# Designing a nanobody against a PemK/MazF family toxin

The binder covers a patch formed by a helix near the end of the target chain, the short tail after it, and a neighbouring loop and strand. The target is a type II toxin-antitoxin system PemK/MazF family toxin from Mobiluncus mulieris, and the binder is a nanobody (VHH).

Target sequence: MTPTKGREQNGRRPVLVISAAQYHDIIDALAIVVPISTTDRGWPNHIRLTDLARSSWAMTEQPRTIAQQRLKARIGTATPEELAQVLSWVIDFISL

Starting nanobody: QVQLQESGGGLVQAGGSLRLSCAASGRTSSKYSMGWFRQAPGKEREFVAAILRIGGVTNYADSVKGRFTISRDNAKNTVYLQMNSLKPEDTAVYYCAAGRHFAGTESPDYWGQGTQVTVSS

A model of the two together, with the target as the first chain:
Amino acid sequence: MTPTKGREQNGRRPVLVISAAQYHDIIDALAIVVPISTTDRGWPNHIRLTDLARSSWAMTEQPRTIAQQRLKARIGTATPEELAQVLSWVIDFISL
Amino acid sequence: QVQLQESGGGLVQAGGSLRLSCAASGRTSSKYSMGWFRQAPGKEREFVAAILRIGGVTNYADSVKGRFTISRDNAKNTVYLQMNSLKPEDTAVYYCAAGRHFAGTESPDYWGQGTQVTVSS
Repeated sequence: MTPTKGREQNGRRPVLVISAAQYHDIIDALAIVVPISTTDRGWPNHIRLTDLARSSWAMTEQPRTIAQQRLKARIGTATPEELAQVLSWVIDFISL
Repeated sequence: QVQLQESGGGLVQAGGSLRLSCAASGRTSSKYSMGWFRQAPGKEREFVAAILRIGGVTNYADSVKGRFTISRDNAKNTVYLQMNSLKPEDTAVYYCAAGRHFAGTESPDYWGQGTQVTVSS
């Protein structure tokens, strides 16, 4: 799965899908995402994203699993560099 | 316990450059994520730049991106902030910070005493 920015069904909140296509091939009902905010809170771990209508930041402290059917619309595509940065910050939170 | 000591602050004219250094005790620079925050009078402390403990991945506040560069020298246990194209709005006390994880402006566990940077027009 390409790095996809989408909108979650009930919250209308944009999310960045961080799970790989291989994950989806095996676990076809789920996606791992981080939420996207249009408010710059100035946090070190909030990563600026481009290719969106509004200024946006990925909140890397909040990874979560959602049902894939809750992803309703693609609103952009993260660059490989943006995805790598987001992944590095998420991994840092779960590393010893 | 981690001790952090900033140096390199001073008075500089707009358009100029300064390099801040943060010397850390022990092997801190390789064990912790490190970063720089700043606080101007009457304003809340704000994030400037961070470098992760693993992989050296960085992030910057939008207001400094492209002008400031954070770097780390683990052999010297020191983190640097190279500040170019300085503007009067960069005037603040700059704090070095360290922690296992950075989330929010108060998440770092250890803070230096701060060094003043003043940018005149």

Numbering is sequential along each chain and follows no antibody scheme. The target's helix presents Gln85, Ser88, Trp89, Asp92 and Phe93, and its tail holds Ser95 and Leu96. The loop runs from Asp40 to Asn45, leading into a strand with His46, Ile47 and Arg48.

All structures and binding effects here, however believable, are computed rather than measured. Each round makes changes to the nanobody and compares the result with the parent, the best design so far.

## Round 1: R100K

Q: What happens when Arg100 in CDR3 becomes lysine?

A: Predicted affinity decreases sharply, and the variant cannot be placed reliably. Arg100 only grazes the target's Asp92, Ser95 and Leu96, and lysine keeps its charge, so the contacts do not explain the loss. Arginine's broad guanidinium group may help shape the loop. The parent stays.

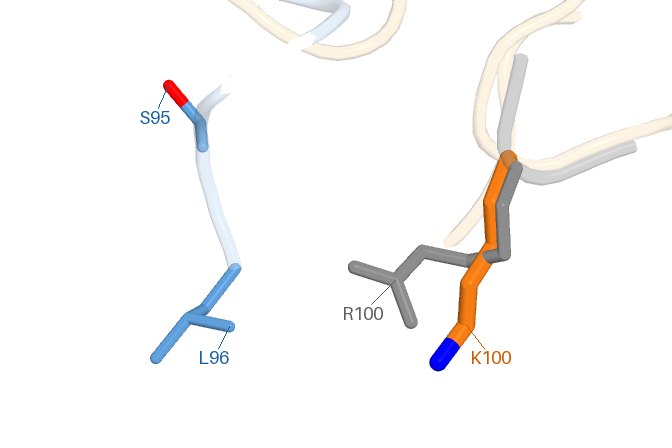
R100K laid onto the parent's pose near Ser95 and Leu96, with the old side chain gray, the new one orange and target residues blue. Dashes in these pictures mark polar contacts in a single prediction; the discussion ignores those that don't recur across predictions.

## Round 2: V57T+H101R

Q: How do threonine at CDR2 position 57 and arginine at CDR3 position 101 fare together?

A: Predicted affinity is essentially unchanged. Thr57 adds a hydrogen bond to the target's Ser88 and contact with Gln85. Arg101 gives up histidine's bond to the Asp92 side chain but reaches the Ser95 backbone, which the binder's Arg53 releases. Gains and losses may cancel, and neither change is kept.

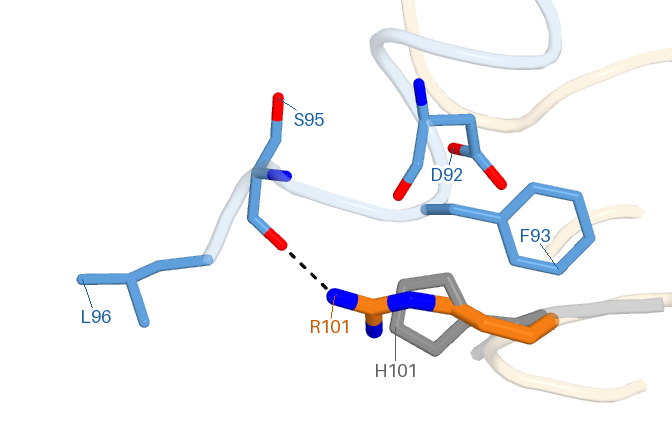
H101R beside the target's Asp92, Phe93, Ser95 and Leu96.

## Round 3: A50W+V57S

Q: What does CDR2 do with a larger residue at 50 and a smaller one at 57?

A: The pair decreases predicted affinity. Trp50 touches the target's Pro44 as well as Trp89, but the binder's Asn59 loses contact with Trp89, which suggests crowding. Ser57 trades valine's packing against Ser88 for a hydrogen bond. Either change could be responsible, and both are dropped.

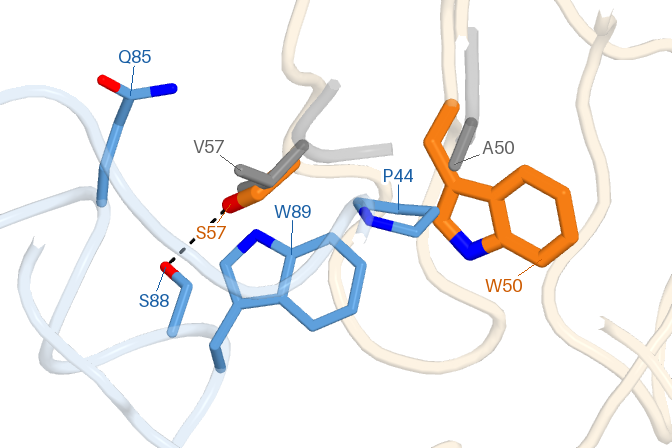
A50W+V57S with the target's Pro44, Gln85, Ser88 and Trp89.

## Round 4: I54R+V57T+T105L

Q: What follows from arginine at 54 and threonine at 57 in CDR2, plus leucine at 105 in CDR3?

A: Predicted affinity increases. Ile54 only skimmed the target's Ser95, whereas Arg54 hydrogen-bonds to the Leu96 backbone. Thr57 keeps valine's branched shape, resting against Gln85 and Ser88 while bonding to Ser88. Leu105 stays peripheral, and framework Phe47 loses contact with the target's Gly42.

The new polar contacts plausibly help, though no change is tested alone. This variant becomes the parent.

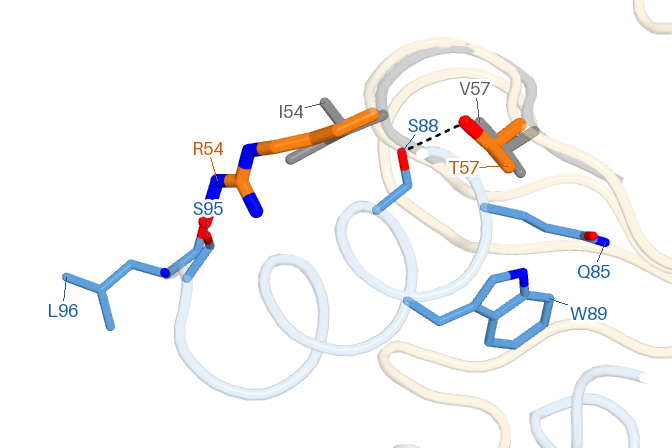
V57T and I54R with the target's Gln85, Ser88, Trp89, Ser95 and Leu96.

## Round 5: L52S

Q: What is the effect of serine in place of CDR2's Leu52?

A: There is a large decrease in predicted affinity, with no dependable model of the complex. Leu52 lies across Ser88, Trp89 and Asp92 on the target's helix. Small, polar serine probably leaves that surface uncovered. Leucine is retained.

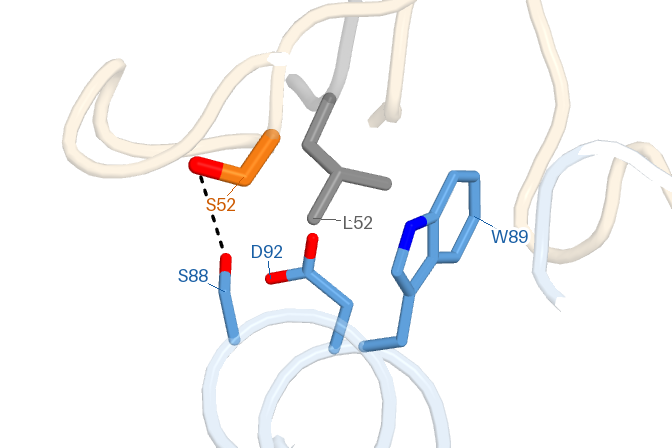
L52S beside the target's Ser88, Trp89 and Asp92.

## Round 6: S33L

Q: How does leucine fare at position 33 in CDR1?

A: Predicted affinity decreases steeply. Ser33 makes only slight contact with the target's Asp92, while Leu33 packs against Trp89. However, the binder's Arg53 loses its backbone partners Ser95 and Leu96, and His101 loses its bond to the Asp92 backbone. The added bulk seems to disturb this polar network, and the parent stands.

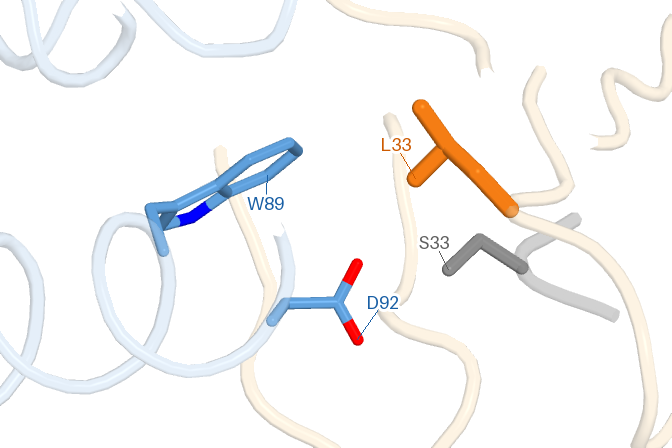
S33L near the target's Trp89 and Asp92.

## Round 7: L52E+T58I+G104A

Q: What comes of glutamate at 52 and isoleucine at 58 in CDR2, with alanine at 104 in CDR3?

A: These changes greatly decrease predicted affinity and leave the binding mode uncertain. Glu52 would bury a negative charge beside the target's Trp89 and Asp92, a likely cause. In the parent, Thr58 and Gly104 bond through their backbones to the target's Gln85 and Asn45, respectively, and new side chains might disturb that geometry. None is kept.

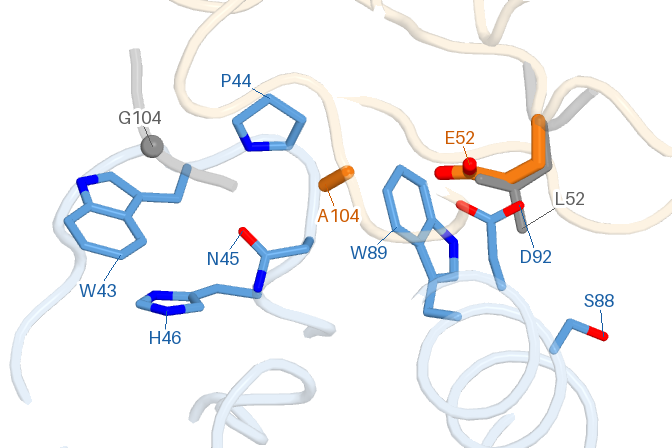
L52E and G104A laid onto the parent's pose, with target residues including Asn45, Ser88, Trp89 and Asp92.

## Round 8: S33D+G56S

Q: What happens with aspartate at CDR1 position 33 and serine at CDR2 position 56?

A: The result is an increase in predicted affinity, which the direct contacts do not explain. Asp33 sits near the like-charged Asp92 of the target, and position 56 has no lasting contact before or after. The binder's Arg53 gains a bond to the Asp92 backbone, while His101 loses its bond to that residue's side chain.

Asp33 might help position nearby arginines, or Ser56 might steady CDR2. Both pass into the new parent.

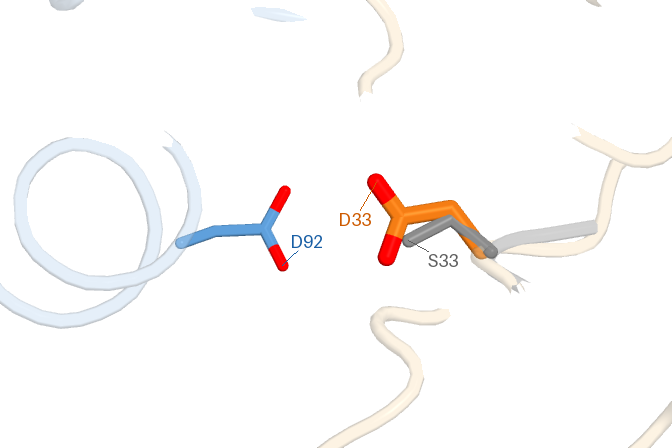
S33D next to the target's Asp92.

## Round 9: R54H+F102G

Q: How does the design respond to histidine at CDR2 position 54 and glycine at CDR3 position 102?

A: Predicted affinity decreases markedly, and no convincing complex emerges. Glycine removes the ring that lies against the target's Pro44 and Trp89. Histidine is shorter than Arg54 and may miss the Leu96 backbone. The lost ring looks costly, but the effects cannot be separated. The parent is unchanged.

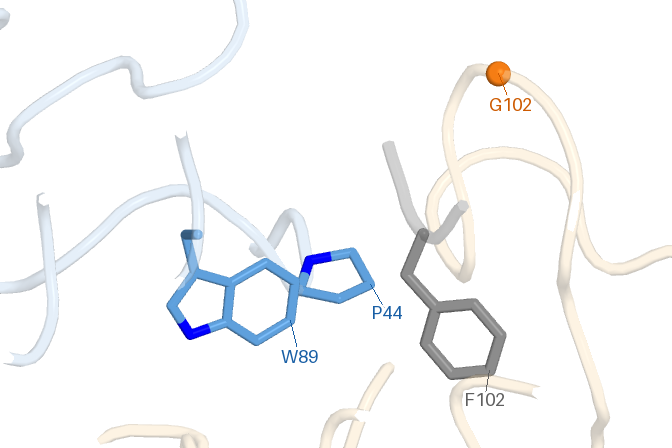
F102G laid onto the parent's pose beside the target's Pro44 and Trp89.

## Round 10: G104M

Q: What does methionine do in place of CDR3's Gly104?

A: It decreases predicted affinity. Gly104 lightly brushes the target's Trp43, Pro44 and Asn45, while Met104 settles against Trp43. The added packing does not pay off, perhaps because the loop benefits from glycine's small size or backbone freedom. Glycine stays.

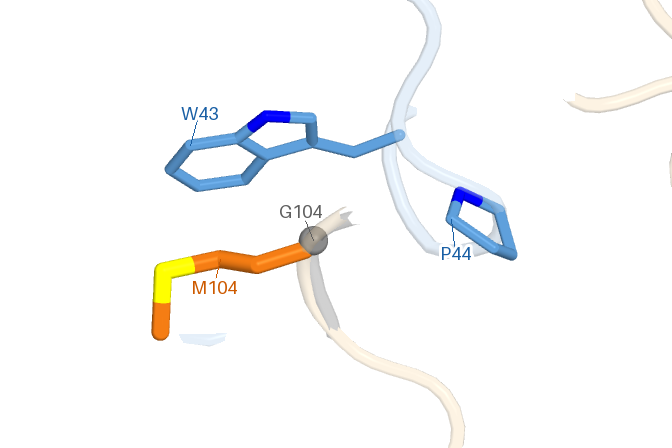
G104M beside the target's Trp43 and Pro44.

## Round 11: T57I+N59D+G104A

Q: What follows from isoleucine at 57 and aspartate at 59 in CDR2, with alanine at 104 in CDR3?

A: A large decrease in predicted affinity follows, without a trustworthy pose. The parent's Asn59 bonds to the target's Gln85 and the backbones of Pro44 and His46, and touches Ile47 and Trp89. Aspartate cannot donate side-chain hydrogen bonds as asparagine does. Ile57 also lacks the hydroxyl that binds Ser88, and Ala104 adds bulk near the target's loop. Any of these may contribute, and all are discarded.

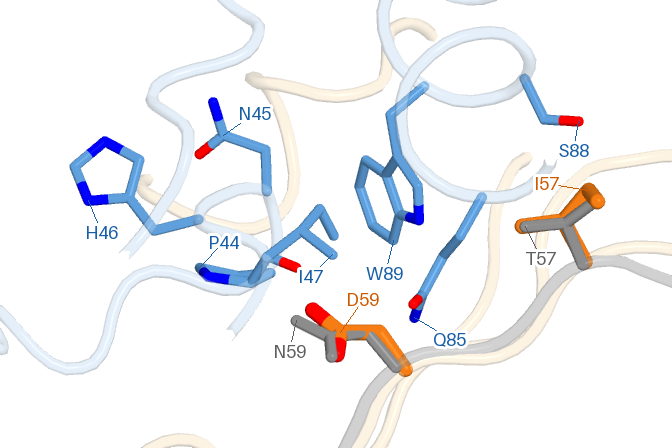
N59D and T57I laid onto the parent's pose, with target residues including Pro44, His46, Ile47, Gln85, Ser88 and Trp89.

## Round 12: L52P+F102W+A103Y

Q: How do proline at CDR2 position 52 and tryptophan and tyrosine at CDR3 positions 102 and 103 fare?

A: Predicted affinity decreases severely, and the nanobody finds no clear placement. Proline could distort CDR2 while removing leucine's cover of the helix. The larger rings may not fit where Phe102 meets the target's Pro44 and Trp89 and Ala103 meets Phe93. The parent remains.

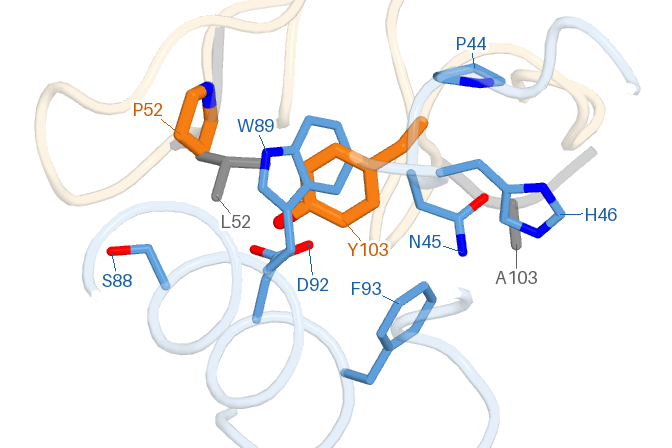
A103Y and L52P laid onto the parent's pose, with target residues including Pro44, Ser88, Trp89, Asp92 and Phe93.

## Round 13: D33L+L52F+L105M

Q: What happens with leucine at 33, phenylalanine at 52 and methionine at 105, one in each CDR?

A: Together they strongly decrease predicted affinity, leaving the pose unresolved. Leu33 replaces the aspartate near the target's Asp92 and was already unfavorable in round 6. Phe52 may be too bulky against Ser88 and Trp89, though this round cannot show that. Leu105 has only fleeting contact with the target's loop. Nothing carries forward.

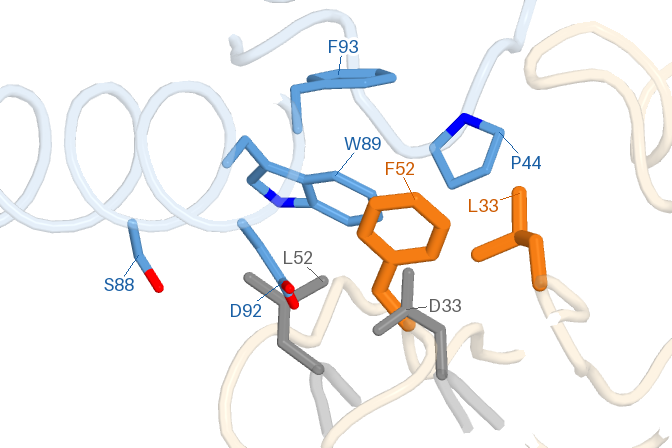
L52F and D33L with the target's Pro44, Ser88, Trp89, Asp92 and Phe93.

## Round 14: S29F+R54I+T57V

Q: What if CDR1 takes phenylalanine at 29 while CDR2 positions 54 and 57 revert to their starting residues?

A: Predicted affinity decreases. Ile54 loses the bond to the target's Leu96 backbone, and Val57 loses both the bond to Ser88 and the contact with Gln85. Position 29 makes no persistent contact either way. This supports the reading of round 4, although Phe29 could act indirectly. The parent is kept.

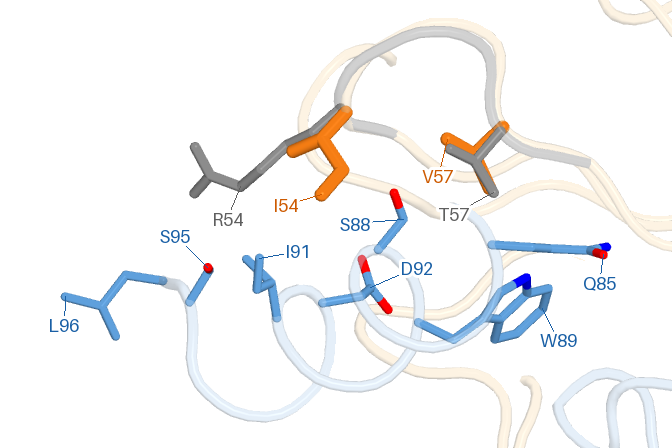
T57V and R54I with target residues including Gln85, Ser88, Ser95 and Leu96.

## Round 15: D33A+R100I

Q: What is the effect of alanine at CDR1 position 33 and isoleucine at CDR3 position 100?

A: Predicted affinity shows a steep decrease, and the complex cannot be modelled with confidence. Both changes remove charges near the target's Asp92, yet Arg100 only skirts Asp92 and Leu96. As in round 1, an indirect structural role is possible, though Ala33 may share the blame. Both are rejected.

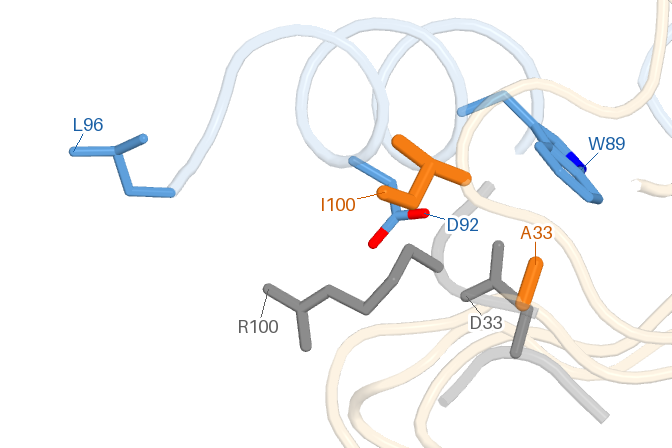
D33A+R100I near the target's Trp89, Asp92 and Leu96.

## Round 16: R54S+G104P

Q: How do serine at CDR2 position 54 and proline at CDR3 position 104 compare with the parent?

A: They decrease predicted affinity. Ser54 loses arginine's hold on the target's Leu96 backbone. Pro104 makes firmer contact than glycine, against Trp43 and Glu61, but restricts the loop's backbone. Either could account for the loss, and neither is kept.

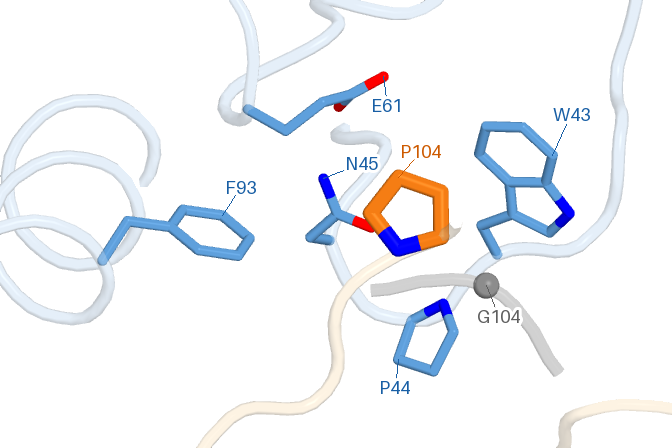
G104P with the target's Trp43, Pro44, Asn45, Glu61 and Phe93.

## Round 17: H101R

Q: What does arginine at CDR3 position 101 do on its own in the current parent?

A: Predicted affinity increases. Like histidine, Arg101 bonds to the target's Asp92 backbone and touches Phe93, but it also reaches the Ser95 backbone and lies against Asp92. The binder's Arg53 gains a bond to the Ser95 side chain and Gly104 a backbone bond to Asn45, while framework Phe37 loses contact with Pro44.

In round 2, this change cost a bond to the Asp92 side chain and came with a lost Arg53 bond to Ser95. Here the first is already absent and Arg53 keeps its hold, which may explain the difference. The change is kept.

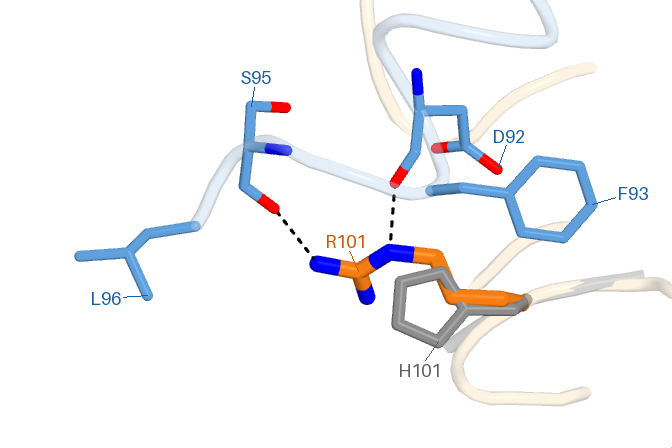
H101R with the target's Asp92, Phe93, Ser95 and Leu96.

## The final design

The best design overall is that of round 17, carrying S33D+I54R+G56S+V57T+H101R+T105L. Its predicted affinity is far above the starting design's, and its interface is modelled with confidence.

Final nanobody: QVQLQESGGGLVQAGGSLRLSCAASGRTSSKYDMGWFRQAPGKEREFVAAILRRGSTTNYADSVKGRFTISRDNAKNTVYLQMNSLKPEDTAVYYCAAGRRFAGLESPDYWGQGTQVTVSS

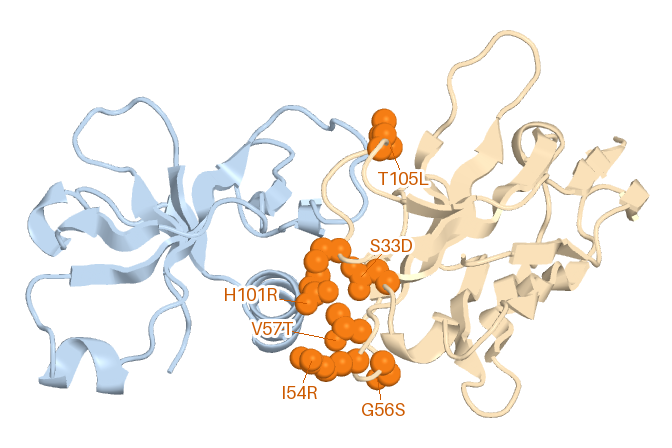
The whole final complex, with the target pale blue, the binder pale orange and side chains that differ from the start as orange spheres.

## What this target wants from a binder

Around the target's Trp89, Pro44 and Phe93, the predictions favor well-fitted nonpolar side chains: the binder's Leu52 and Phe102, with small alanines at 50 and 103 and framework Phe47 against Pro44. Leu52 has the most direct support, since the others were changed only in combinations or not at all.

At the target's Asp92, Ser95 and Leu96, they favor long, positively charged hydrogen-bond donors. The binder's Arg53 forms a salt bridge with Asp92, and Arg54 and Arg101 join it in holding the tail. Arg100 is best retained despite its slight contact.

Along the target's Gln85, Ser88 and the Pro44 to Ile47 stretch, the favored residues are the neutral, polar Thr57 and Asn59. The binder's Asp62 supplies a salt bridge to the target's Arg48.

The predictions disfavor serine at binder position 52, leucine at 33, lysine at 100 and methionine at 104. Small, polar residues at 33 and glycine at 104 fare best among those tried. Extra hydrophobic contact is no guarantee of higher predicted affinity, especially when it displaces hydrogen bonds to the end of the target's helix and its tail.